# Fitting an antibody Fv to a DUF559 domain-containing protein

This site on the DUF559 domain-containing protein from Aliivibrio poses a mixed chemical problem. An arginine-bearing loop and its flanking strands lie beside a helix with aromatic, aliphatic and polar side chains, so a binder must cover greasy surface while satisfying the polar groups it takes out of water. All structures and effects here are predictions, and none rests on a binding measurement.

Target: MTLIYNKSKHKTLRQKLRSEVPTAERVLWNKLRRNQLNVKFRRQYGIGRYVCDFYNAEYKLVIELDGDSHFTPEAENYDAIRNEYMRNLGMSVLRFTNQDIMNNINGVIEFILIHIDQLKSE

Starting Fv: VH: QVQLQQWGAGLLKPSETLSLTCAVYGGSIIGHSLSWIRQPPGKGLEWIGEIFPSGSTNYNPSLKSRVTMSVDTSKNQFSLKVSSVTAADTAVYFCARAELITYEMDVWGKGTTVTVSS VL: QSVLTQPPSASGTPGQRVSISCSGSSSNIGYSFVWWYQQLPGTAPKLLIFRTDERPSGVPDRFSGSKSGTSASLAISGLRSEDEADYYCAANEVLSNALVFGTGTKVTVL

Backbone model:
Amino acid sequence: MTLIYNKSKHKTLRQKLRSEVPTAERVLWNKLRRNQLNVKFRRQYGIGRYVCDFYNAEYKLVIELDGDSHFTPEAENYDAIRNEYMRNLGMSVLRFTNQDIMNNINGVIEFILIHIDQLKSE
Amino acid sequence: QVQLQQWGAGLLKPSETLSLTCAVYGGSIIGHSLSWIRQPPGKGLEWIGEIFPSGSTNYNPSLKSRVTMSVDTSKNQFSLKVSSVTAADTAVYFCARAELITYEMDVWGKGTTVTVSS
Amino acid sequence: QSVLTQPPSASGTPGQRVSISCSGSSSNIGYSFVWWYQQLPGTAPKLLIFRTDERPSGVPDRFSGSKSGTSASLAISGLRSEDEADYYCAANEVLSNALVFGTGTKVTVL
């Protein structure tokens, strides 16, 4: 599937939800917004039944921020099914912890750029 | 003008396996999830699960032990099996297609009435 | 399974506005989007609202959806006799990774 449907009319609801977002999400957004990496990201973007932290439509790239509770067996099962959903859409998923963002934002950005370059070569 | 046509046996005895098939006409299953939903007489809707064109499945946990879905992408068809049926499985069974980006489940089959005799 | 709670019935006269509530939790309505379905007697459900407040092509703008916190609402303005049907909300339940439907609301046009 080559068309990705954008739900821009949900912007107000997504903006309200984002006002309660953890600090790590704001830190990463400040580096992604306004096409700073030469690709457009959207935050709190709805894909199917899920709300993704960040999404780029051009490369079908999802970026997820995992909290401390994310590493439980219940969270791992949820992630497996969610990842399968995204795989069926042909999407790539990058995952970072809040500590990755807060303690190493430059390394996170470098990793994202490397992955985007790999997607460009495909 | 996408249409879903469904078929299968409508009358079963307890312990038998319910088997239904749904075919998609006038559209693709690629980029969609394929769901089964049931509705017992006079009651609400219950999502049974979904299957992707890849063959991957996601089932309602309350039914997972008895449910198997399959897909045949060459025929644009997908199927539901529910093992060990009882009277509680008496319902109208619908197939539906949901576009993966929006999860718009806007195309449904007309339903198949399944009755499990006592 | 998780269930979204709706009033069992609602009614109005032609031209009135009817609202249908849908109560959930932080792991479903509070987390993600809400879908609404209309089911006319003897037929399959029909999608009315997706992603909380969007309408598919062909659904009149007198149907509108919203949510606040862990509750959602479907409003039918300018009620018509053909709106007499059962209405179901739906949402993703994160804890089970399953689509869950509401208990259903029968709308009667008086």
């Amino acid at each position: 599937m080559t068309l990705i449907y954008n739900k821009s009319k949900h912007k107000t609801l997504r903006q309200k939800l984002r006002s309660e977002v953890p600090t790590a999400e704001r830190v990463l957004w400040n580096k992604l917004r306004r096409n700073q990496l030469n690709v457009k990201f959207r935050r709190q973007y709805g894909i199917g039944r899920y709300v993704c932290d960040f999404y780029n439509a051009e490369y079908k790239l999802v970026i997820e921020l995992d909290g401390d509770s994310h590493f439980t067996p219940e969270a791992e099962n949820y992630d497996a099914i969610r990842n399968e959903y995204m795989r069926n859409l042909g999407m790539s998923v990058l995952r970072f912890t809040n500590q990755d963002i807060m303690n190493n934002i430059n390394g996170v950005i470098e990793f994202i750029l490397i992955h985007i370059d790999q997607l460009k070569s495909e | 003008q996408v249409q879903l046509q469904q078929w299968g046996a409508g009358l079963l005895k307890p312990s038998e396996t319910l088997s239904l098939t749904c075919a998609v006409y006038g559209g693709s299953i690629i980029g969609h999830s394929l769901s089964w939903i049931r509705q017992p007489p006079g009651k609400g809707l219950e999502w049974i699960g979904e299957i992707f064109p890849s063959g991957s499945t996601n089932y309602n946990p309350s039914l997972k032990s008895r449910v198997t879905m399959s897909v045949d992408t060459s025929k644009n068809q997908f199927s539901l099996k529910v093992s060990s049926v009882t009277a509680a499985d008496t319902a109208v069974y619908f197939c539906a297609r949901a576009e993966l980006i929006t999860y718009e489940m806007d195309v449904w089959g007309k339903g198949t009435t399944v009755t499990v005799s006592s | 399974q998780s269930v979204l709670t709706q009033p069992p019935s609602a009614s109005g006269t032609p031209g009135q506005r009817v609202s249908i509530s849908c109560s959930g939790s932080s792991s479903n309505i509070g987390y993600s989007f809400v879908w609404w379905y209309q089911q006319l007697p003897g037929t399959a459900p029909k999608l009315l609202i997706f992603r909380t407040d969007e309408r598919p092509s062909g659904v009149p703008d007198r149907f509108s959806g919203s949510k606040s916190g862990t509750s959602a609402s479907l409003a039918i303005s300018g009620l018509r006799s053909e709106d007499e049907a059962d209405y179901y909300c739906a949402a993703n339940e994160v804890l089970s990774n399953a689509l869950v439907f509401g208990t259903g609301t029968k709308v009667t046009v008086l």

Numbering is sequential along each chain and follows no antibody scheme. Binder residues are labelled VH or VL, and unlabelled residues are the target's. Each variant is compared with its parent, the best design so far.

## VH Y103L and VL Y31I

With VH Y103L and VL Y31I, the modelled interface deteriorates sharply. In the parent, VH Y103 in CDR-H3 lies against G48, R49 and Y85, while VL Y31 in CDR-L1 only grazes the target. The variant cannot be placed reliably. Losing the CDR-H3 ring seems the likelier cause, but the pair does not separate the effects.

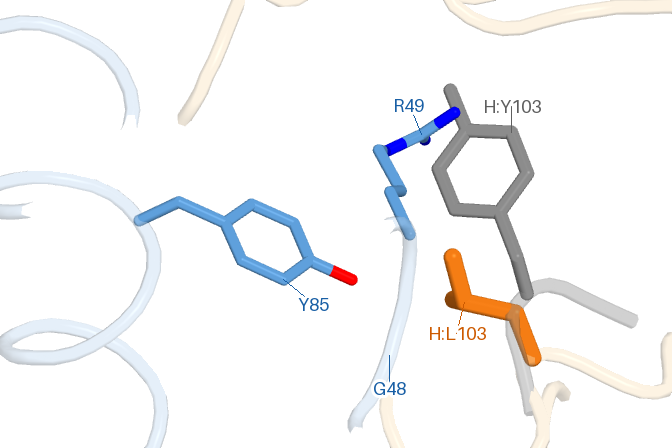
VH Y103L beside G48, R49 and Y85, with the old side chain gray, the new one orange and target residues blue. Dashes in these pictures mark polar contacts in a single prediction; some don't hold up in repeat predictions, and the text doesn't count them.

## VH E50M

VH E50M is expected to reduce affinity. The CDR-H2 glutamate forms a salt bridge with R49. Methionine has similar reach but no charge, which probably explains why the variant finds no dependable binding mode.

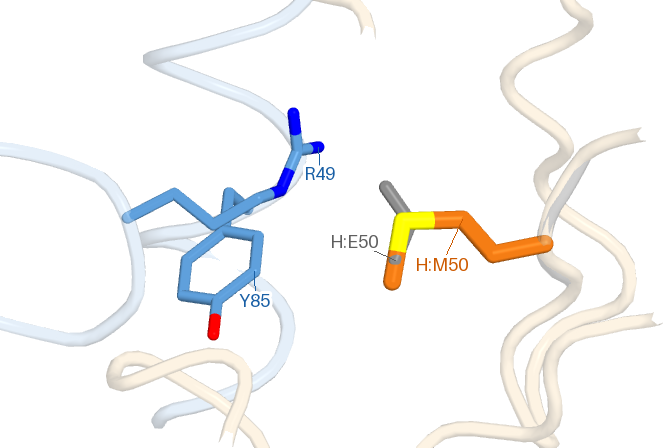
VH E50M overlaid on the parent's pose, with R49 and Y85.

## VH N58L and VL S32K

Combining VH N58L with VL S32K leaves predicted binding about the same, so the parent stays. The CDR-H2 leucine meets I81 as the asparagine does, and the CDR-L1 lysine makes fuller contact with V51 than the serine. VL Y31 also engages Y50 and V51, but VH L100 loses N88 and VH Y103 loses Y85. These gains and losses may cancel.

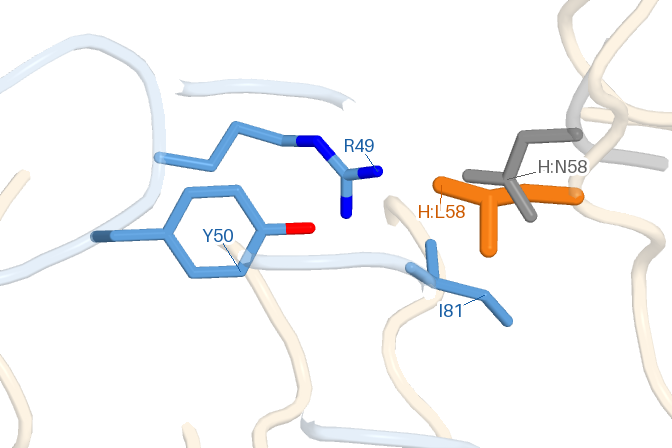
VH N58L with R49, Y50 and I81.

## VH E50W and VL N92F

VH E50W with VL N92F gives a far poorer predicted binder, with no trustworthy pose. Both original residues hold R49, the glutamate by its salt bridge and the CDR-L3 asparagine by a hydrogen bond and packing. Bulky aromatic rings remove those polar partners and may also crowd the arginine.

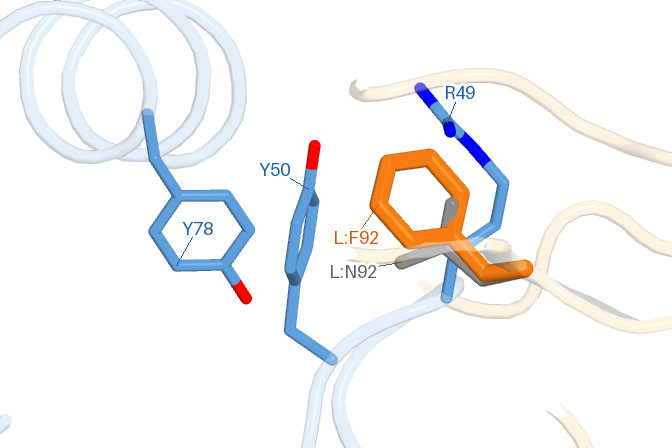
VL N92F overlaid on the parent's pose, with R49, Y50 and Y78.

## VL D53E

VL D53E has no appreciable effect on predicted affinity and is not kept. Neither acid makes a consistent target contact from this CDR-L2 position, so the extra methylene apparently has nothing to act on.

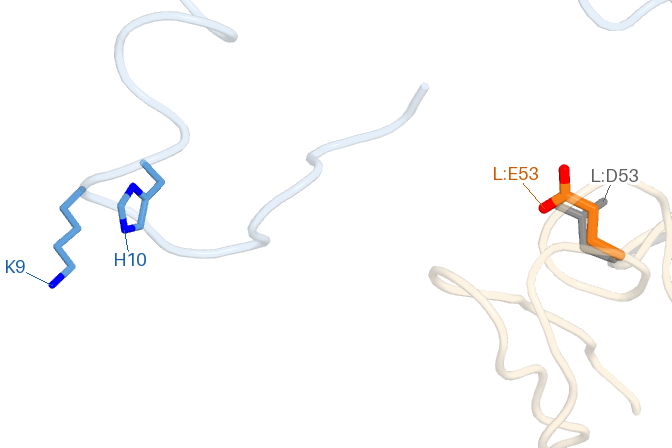
VL D53E with the target's K9 and H10.

## VH L100I

The VH L100I variant is predicted to bind more tightly and becomes the parent. The CDR-H3 leucine contacts Y85, N88 and L89, and its backbone hydrogen-bonds to Y85 and the G48 backbone. Isoleucine, which branches closer to the main chain, retains only the G48 bond and the L89 contact.

The pose also shifts. VH F52 reaches L89, and new hydrogen bonds join VH S56 to N88 and VH Y103 to R49. In exchange, VH S54 loses its bond to E84, VH S56 its packing against E84, and VH N58 its contact with I81. The benefit plausibly comes from this overall reseating.

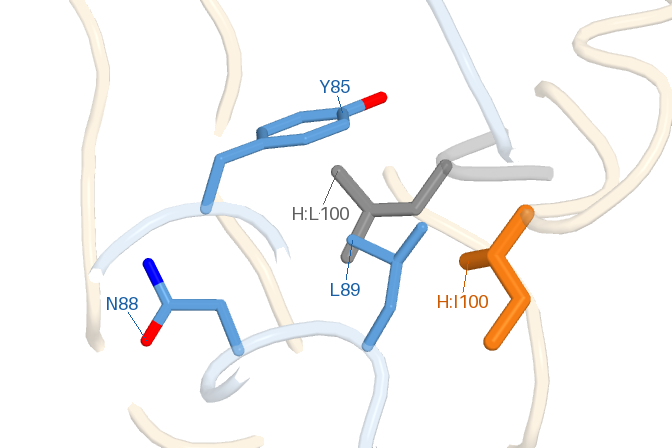
VH L100I with Y85, N88 and L89.

## VL R51G and VL V94I

Together, VL R51G and VL V94I are expected to reduce affinity greatly. VL R51 in CDR-L2 rests against Y45 and hydrogen-bonds to the G46 backbone, while VL V94 in CDR-L3 contacts Y50 and Y78. The variant's placement is uncertain. Glycine removes the arginine side chain and isoleucine adds bulk, so either could contribute.

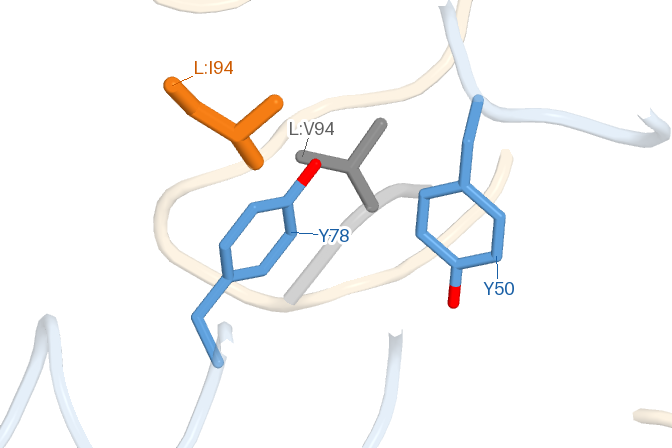
VL V94I with Y50 and Y78.

## VL S32V and VL L99G

Predicted binding is much weaker with VL S32V and VL L99G, and no clear pose emerges. The serine only brushes R49 and V51, whereas the CDR-L3 leucine sits against R49. Glycine may leave a gap beside the arginine or loosen the loop, though the valine could share responsibility.

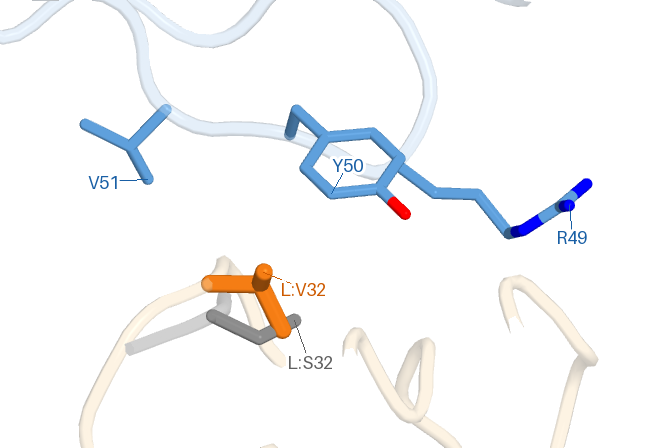
VL S32V overlaid on the parent's pose, with R49, Y50 and V51.

## VL V94I

On its own, VL V94I leaves the modelled interface essentially unchanged and is not adopted. Isoleucine preserves valine's backbone hydrogen bond to Y50 and its packing with Y50 and Y78. This points to VL R51G as the main liability in the earlier pair.

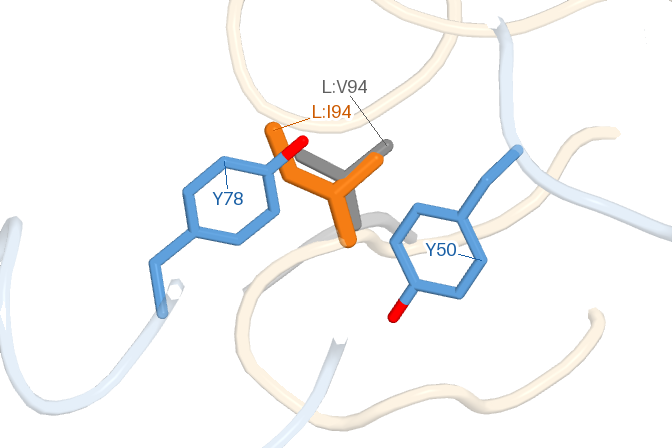
VL V94I beside Y50 and Y78.

## VH E50K and VH F52Y

The variant carrying VH E50K and VH F52Y is a much poorer predicted binder and has no reliable pose. Lysine puts a positive charge where R49 had an acidic partner, making repulsion likely. Tyrosine adds a hydroxyl to a CDR-H2 ring that lies against Y85, N88 and L89, but its separate effect is unknown.

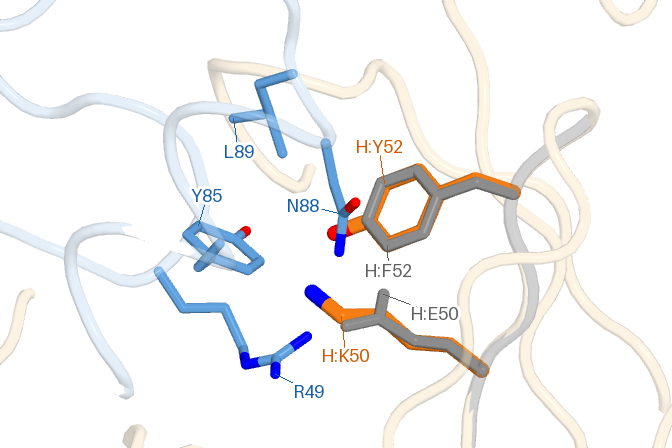
VH F52Y and VH E50K overlaid on the parent's pose, with R49, Y85, N88 and L89.

## VL V94Y

VL V94Y makes the modelled interface deteriorate severely, leaving the Fv's position unresolved. Valine and isoleucine both fit against Y50 and Y78, so this spot seems to accept a small branched side chain but to lack room for a phenol ring.

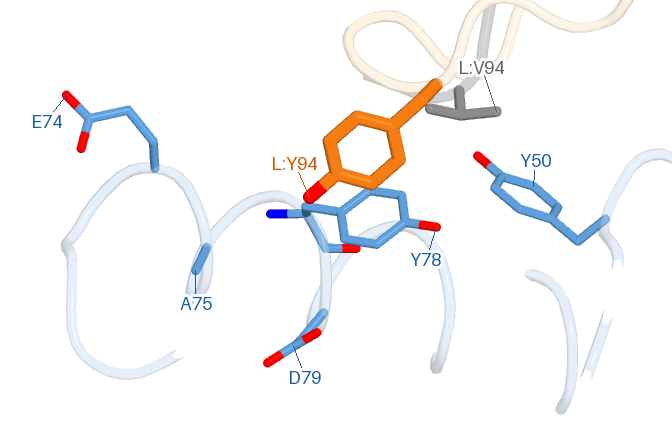
VL V94Y overlaid on the parent's pose, with Y50, E74, A75, Y78 and D79.

## VL S32Y and VL N97E

With VL S32Y and VL N97E, the Fv is predicted to bind far more weakly. VL N97 in CDR-L3 hydrogen-bonds to R49 through both backbone and side chain, and nestles among Y50, I81 and Y85. Although glutamate complements arginine's charge, it may be too long or too costly to bury here. A tyrosine replacing the peripheral serine could also clash, and without a settled pose the cause stays open.

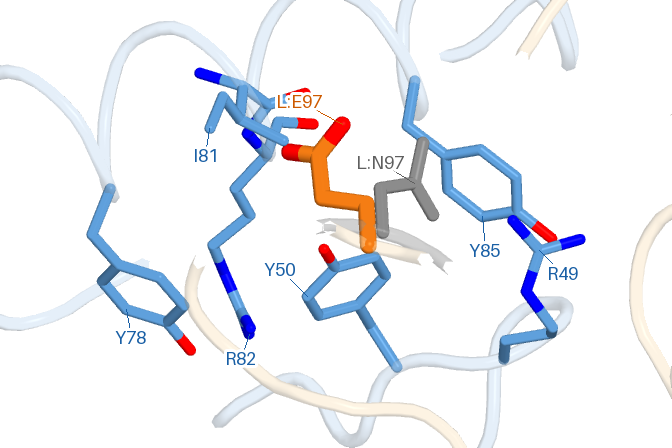
VL N97E overlaid on the parent's pose, with R49, Y50, Y78, I81, R82 and Y85.

## VL Y31G

VL Y31G is expected to enhance affinity and is carried forward. The tyrosine only skims V51, and glycine makes no lasting contact, so the contacts do not explain the gain. Glycine's backbone freedom might let CDR-L1 sit more comfortably.

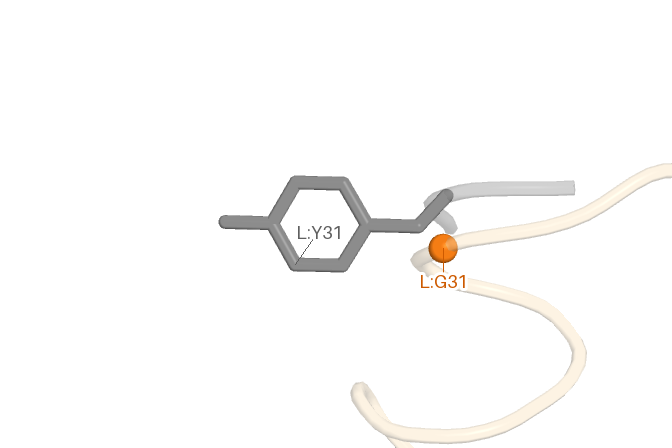
VL Y31G, with no target residue near enough to draw.

## VL L99N

A far poorer predicted binder results from VL L99N, and its pose is undetermined. Asparagine is shorter and more polar than the leucine that flanks R49. Consistent with the earlier glycine variant, this suggests that the arginine needs a nonpolar neighbour as well as polar partners.

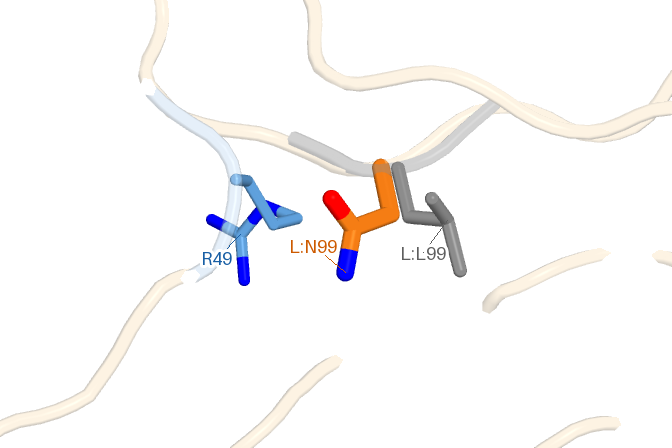
VL L99N overlaid on the parent's pose, with R49.

## VH E99D

Predicted affinity holds level with VH E99D, and the parent is retained. Neither CDR-H3 acid engages the target steadily. Elsewhere, VH S56 gains packing with N88 while VL N97 loses it with Y85, apparently an even trade.

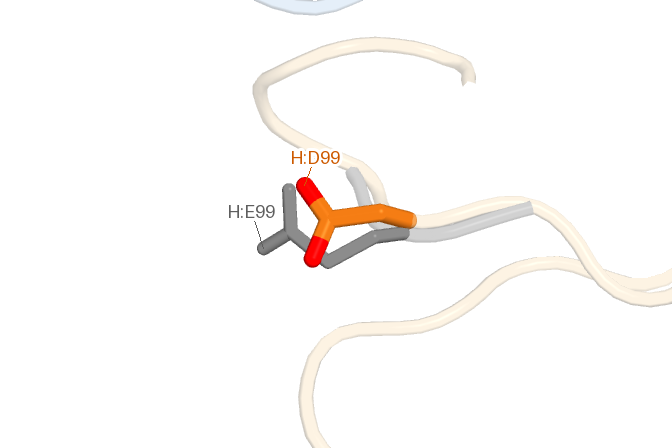
VH E99D, with the parent overlaid on the variant's pose and no target residue near enough to draw.

## VH I101H and VL F33D

The modelled interface improves with VH I101H and VL F33D, and both pass into the parent. The CDR-H3 histidine keeps isoleucine's main-chain hydrogen bond with G48, trades contact with I47 for L89 and M91, and hydrogen-bonds to the L89 backbone. Its ring can offer both a flat surface and a polar edge.

In CDR-L1, aspartate largely gives up phenylalanine's packing against G46 and V51. Meanwhile, VL R51 gains packing and a hydrogen bond with Y45, and VL N92 loses contact with Y50. The histidine is an appealing explanation, but neither mutation is tested alone.

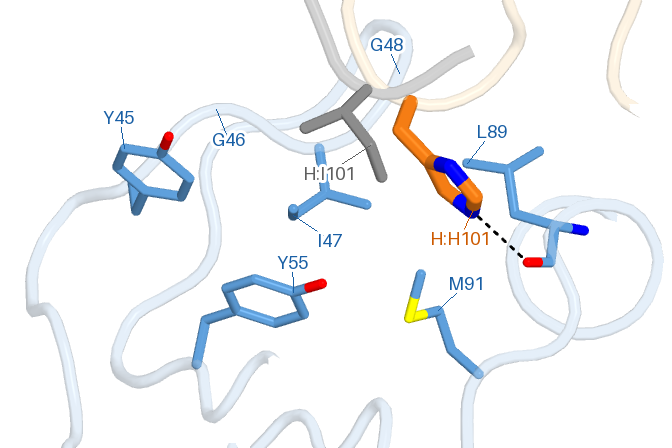
VH I101H with Y45, G46, I47, G48, Y55, L89 and M91.

## VH S56T

VH S56T is predicted to weaken binding greatly, so the serine stays. In the parent, this CDR-H2 residue hydrogen-bonds to E84 and N88, whereas threonine scarcely reaches E84. VH F52 also loses N88 and L89, and framework residue VH W47 loses R49, although VL N97 gains a bond to Y50. The added methyl probably misorients the hydroxyl and pushes the loop off the helix.

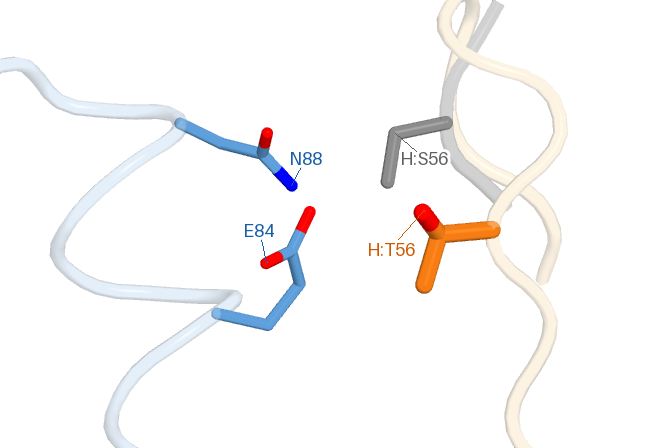
VH S56T with E84 and N88.

## The resulting design

The best design combines VH L100I, VH I101H, VL Y31G and VL F33D. It has a confidently modelled interface and is predicted to bind far more tightly than the starting Fv.

Final Fv: VH: QVQLQQWGAGLLKPSETLSLTCAVYGGSIIGHSLSWIRQPPGKGLEWIGEIFPSGSTNYNPSLKSRVTMSVDTSKNQFSLKVSSVTAADTAVYFCARAEIHTYEMDVWGKGTTVTVSS VL: QSVLTQPPSASGTPGQRVSISCSGSSSNIGGSDVWWYQQLPGTAPKLLIFRTDERPSGVPDRFSGSKSGTSASLAISGLRSEDEADYYCAANEVLSNALVFGTGTKVTVL

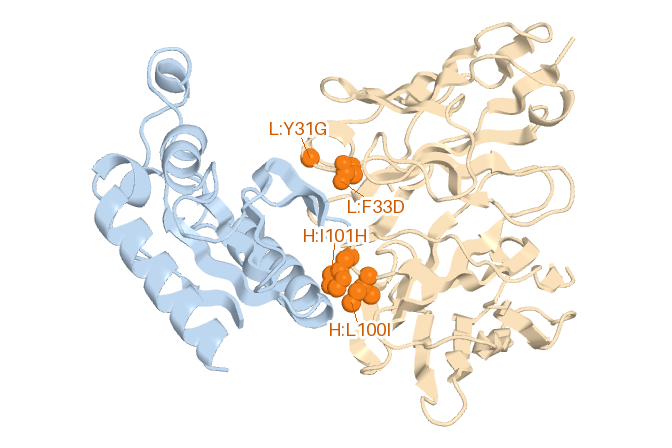
The final complex, with the target pale blue, the binder pale orange and side chains that differ from the start as orange spheres.

## What this target wants from a binder

The predictions favor a mixed pocket around the target's R49. It takes an acid at VH 50, compact hydrogen-bonding amides at VL 92 and VL 97, and a nonpolar leucine at VL 99, with aromatic walls from VH W47, VH Y103 and VL W35. Single mutations support VH 50 and VL 99, while the other preferences rest on paired mutations or contacts alone.

Along the helix, they favor serine at VH 56 for E84 and N88, and isoleucine at VH 100 against L89, with the ring of VH F52 alongside. Near the strands, the preferred arrangement has arginine at VL 51, valine or isoleucine at VL 94, and histidine at VH 101 together with aspartate at VL 33. At the edge, glycine is preferred to tyrosine at VL 31.

The changes to avoid are removing or reversing the charge facing R49, stripping away its nonpolar neighbours, losing the VL 51 side chain, placing a large ring at VL 94, and adding even a methyl branch at VH 56.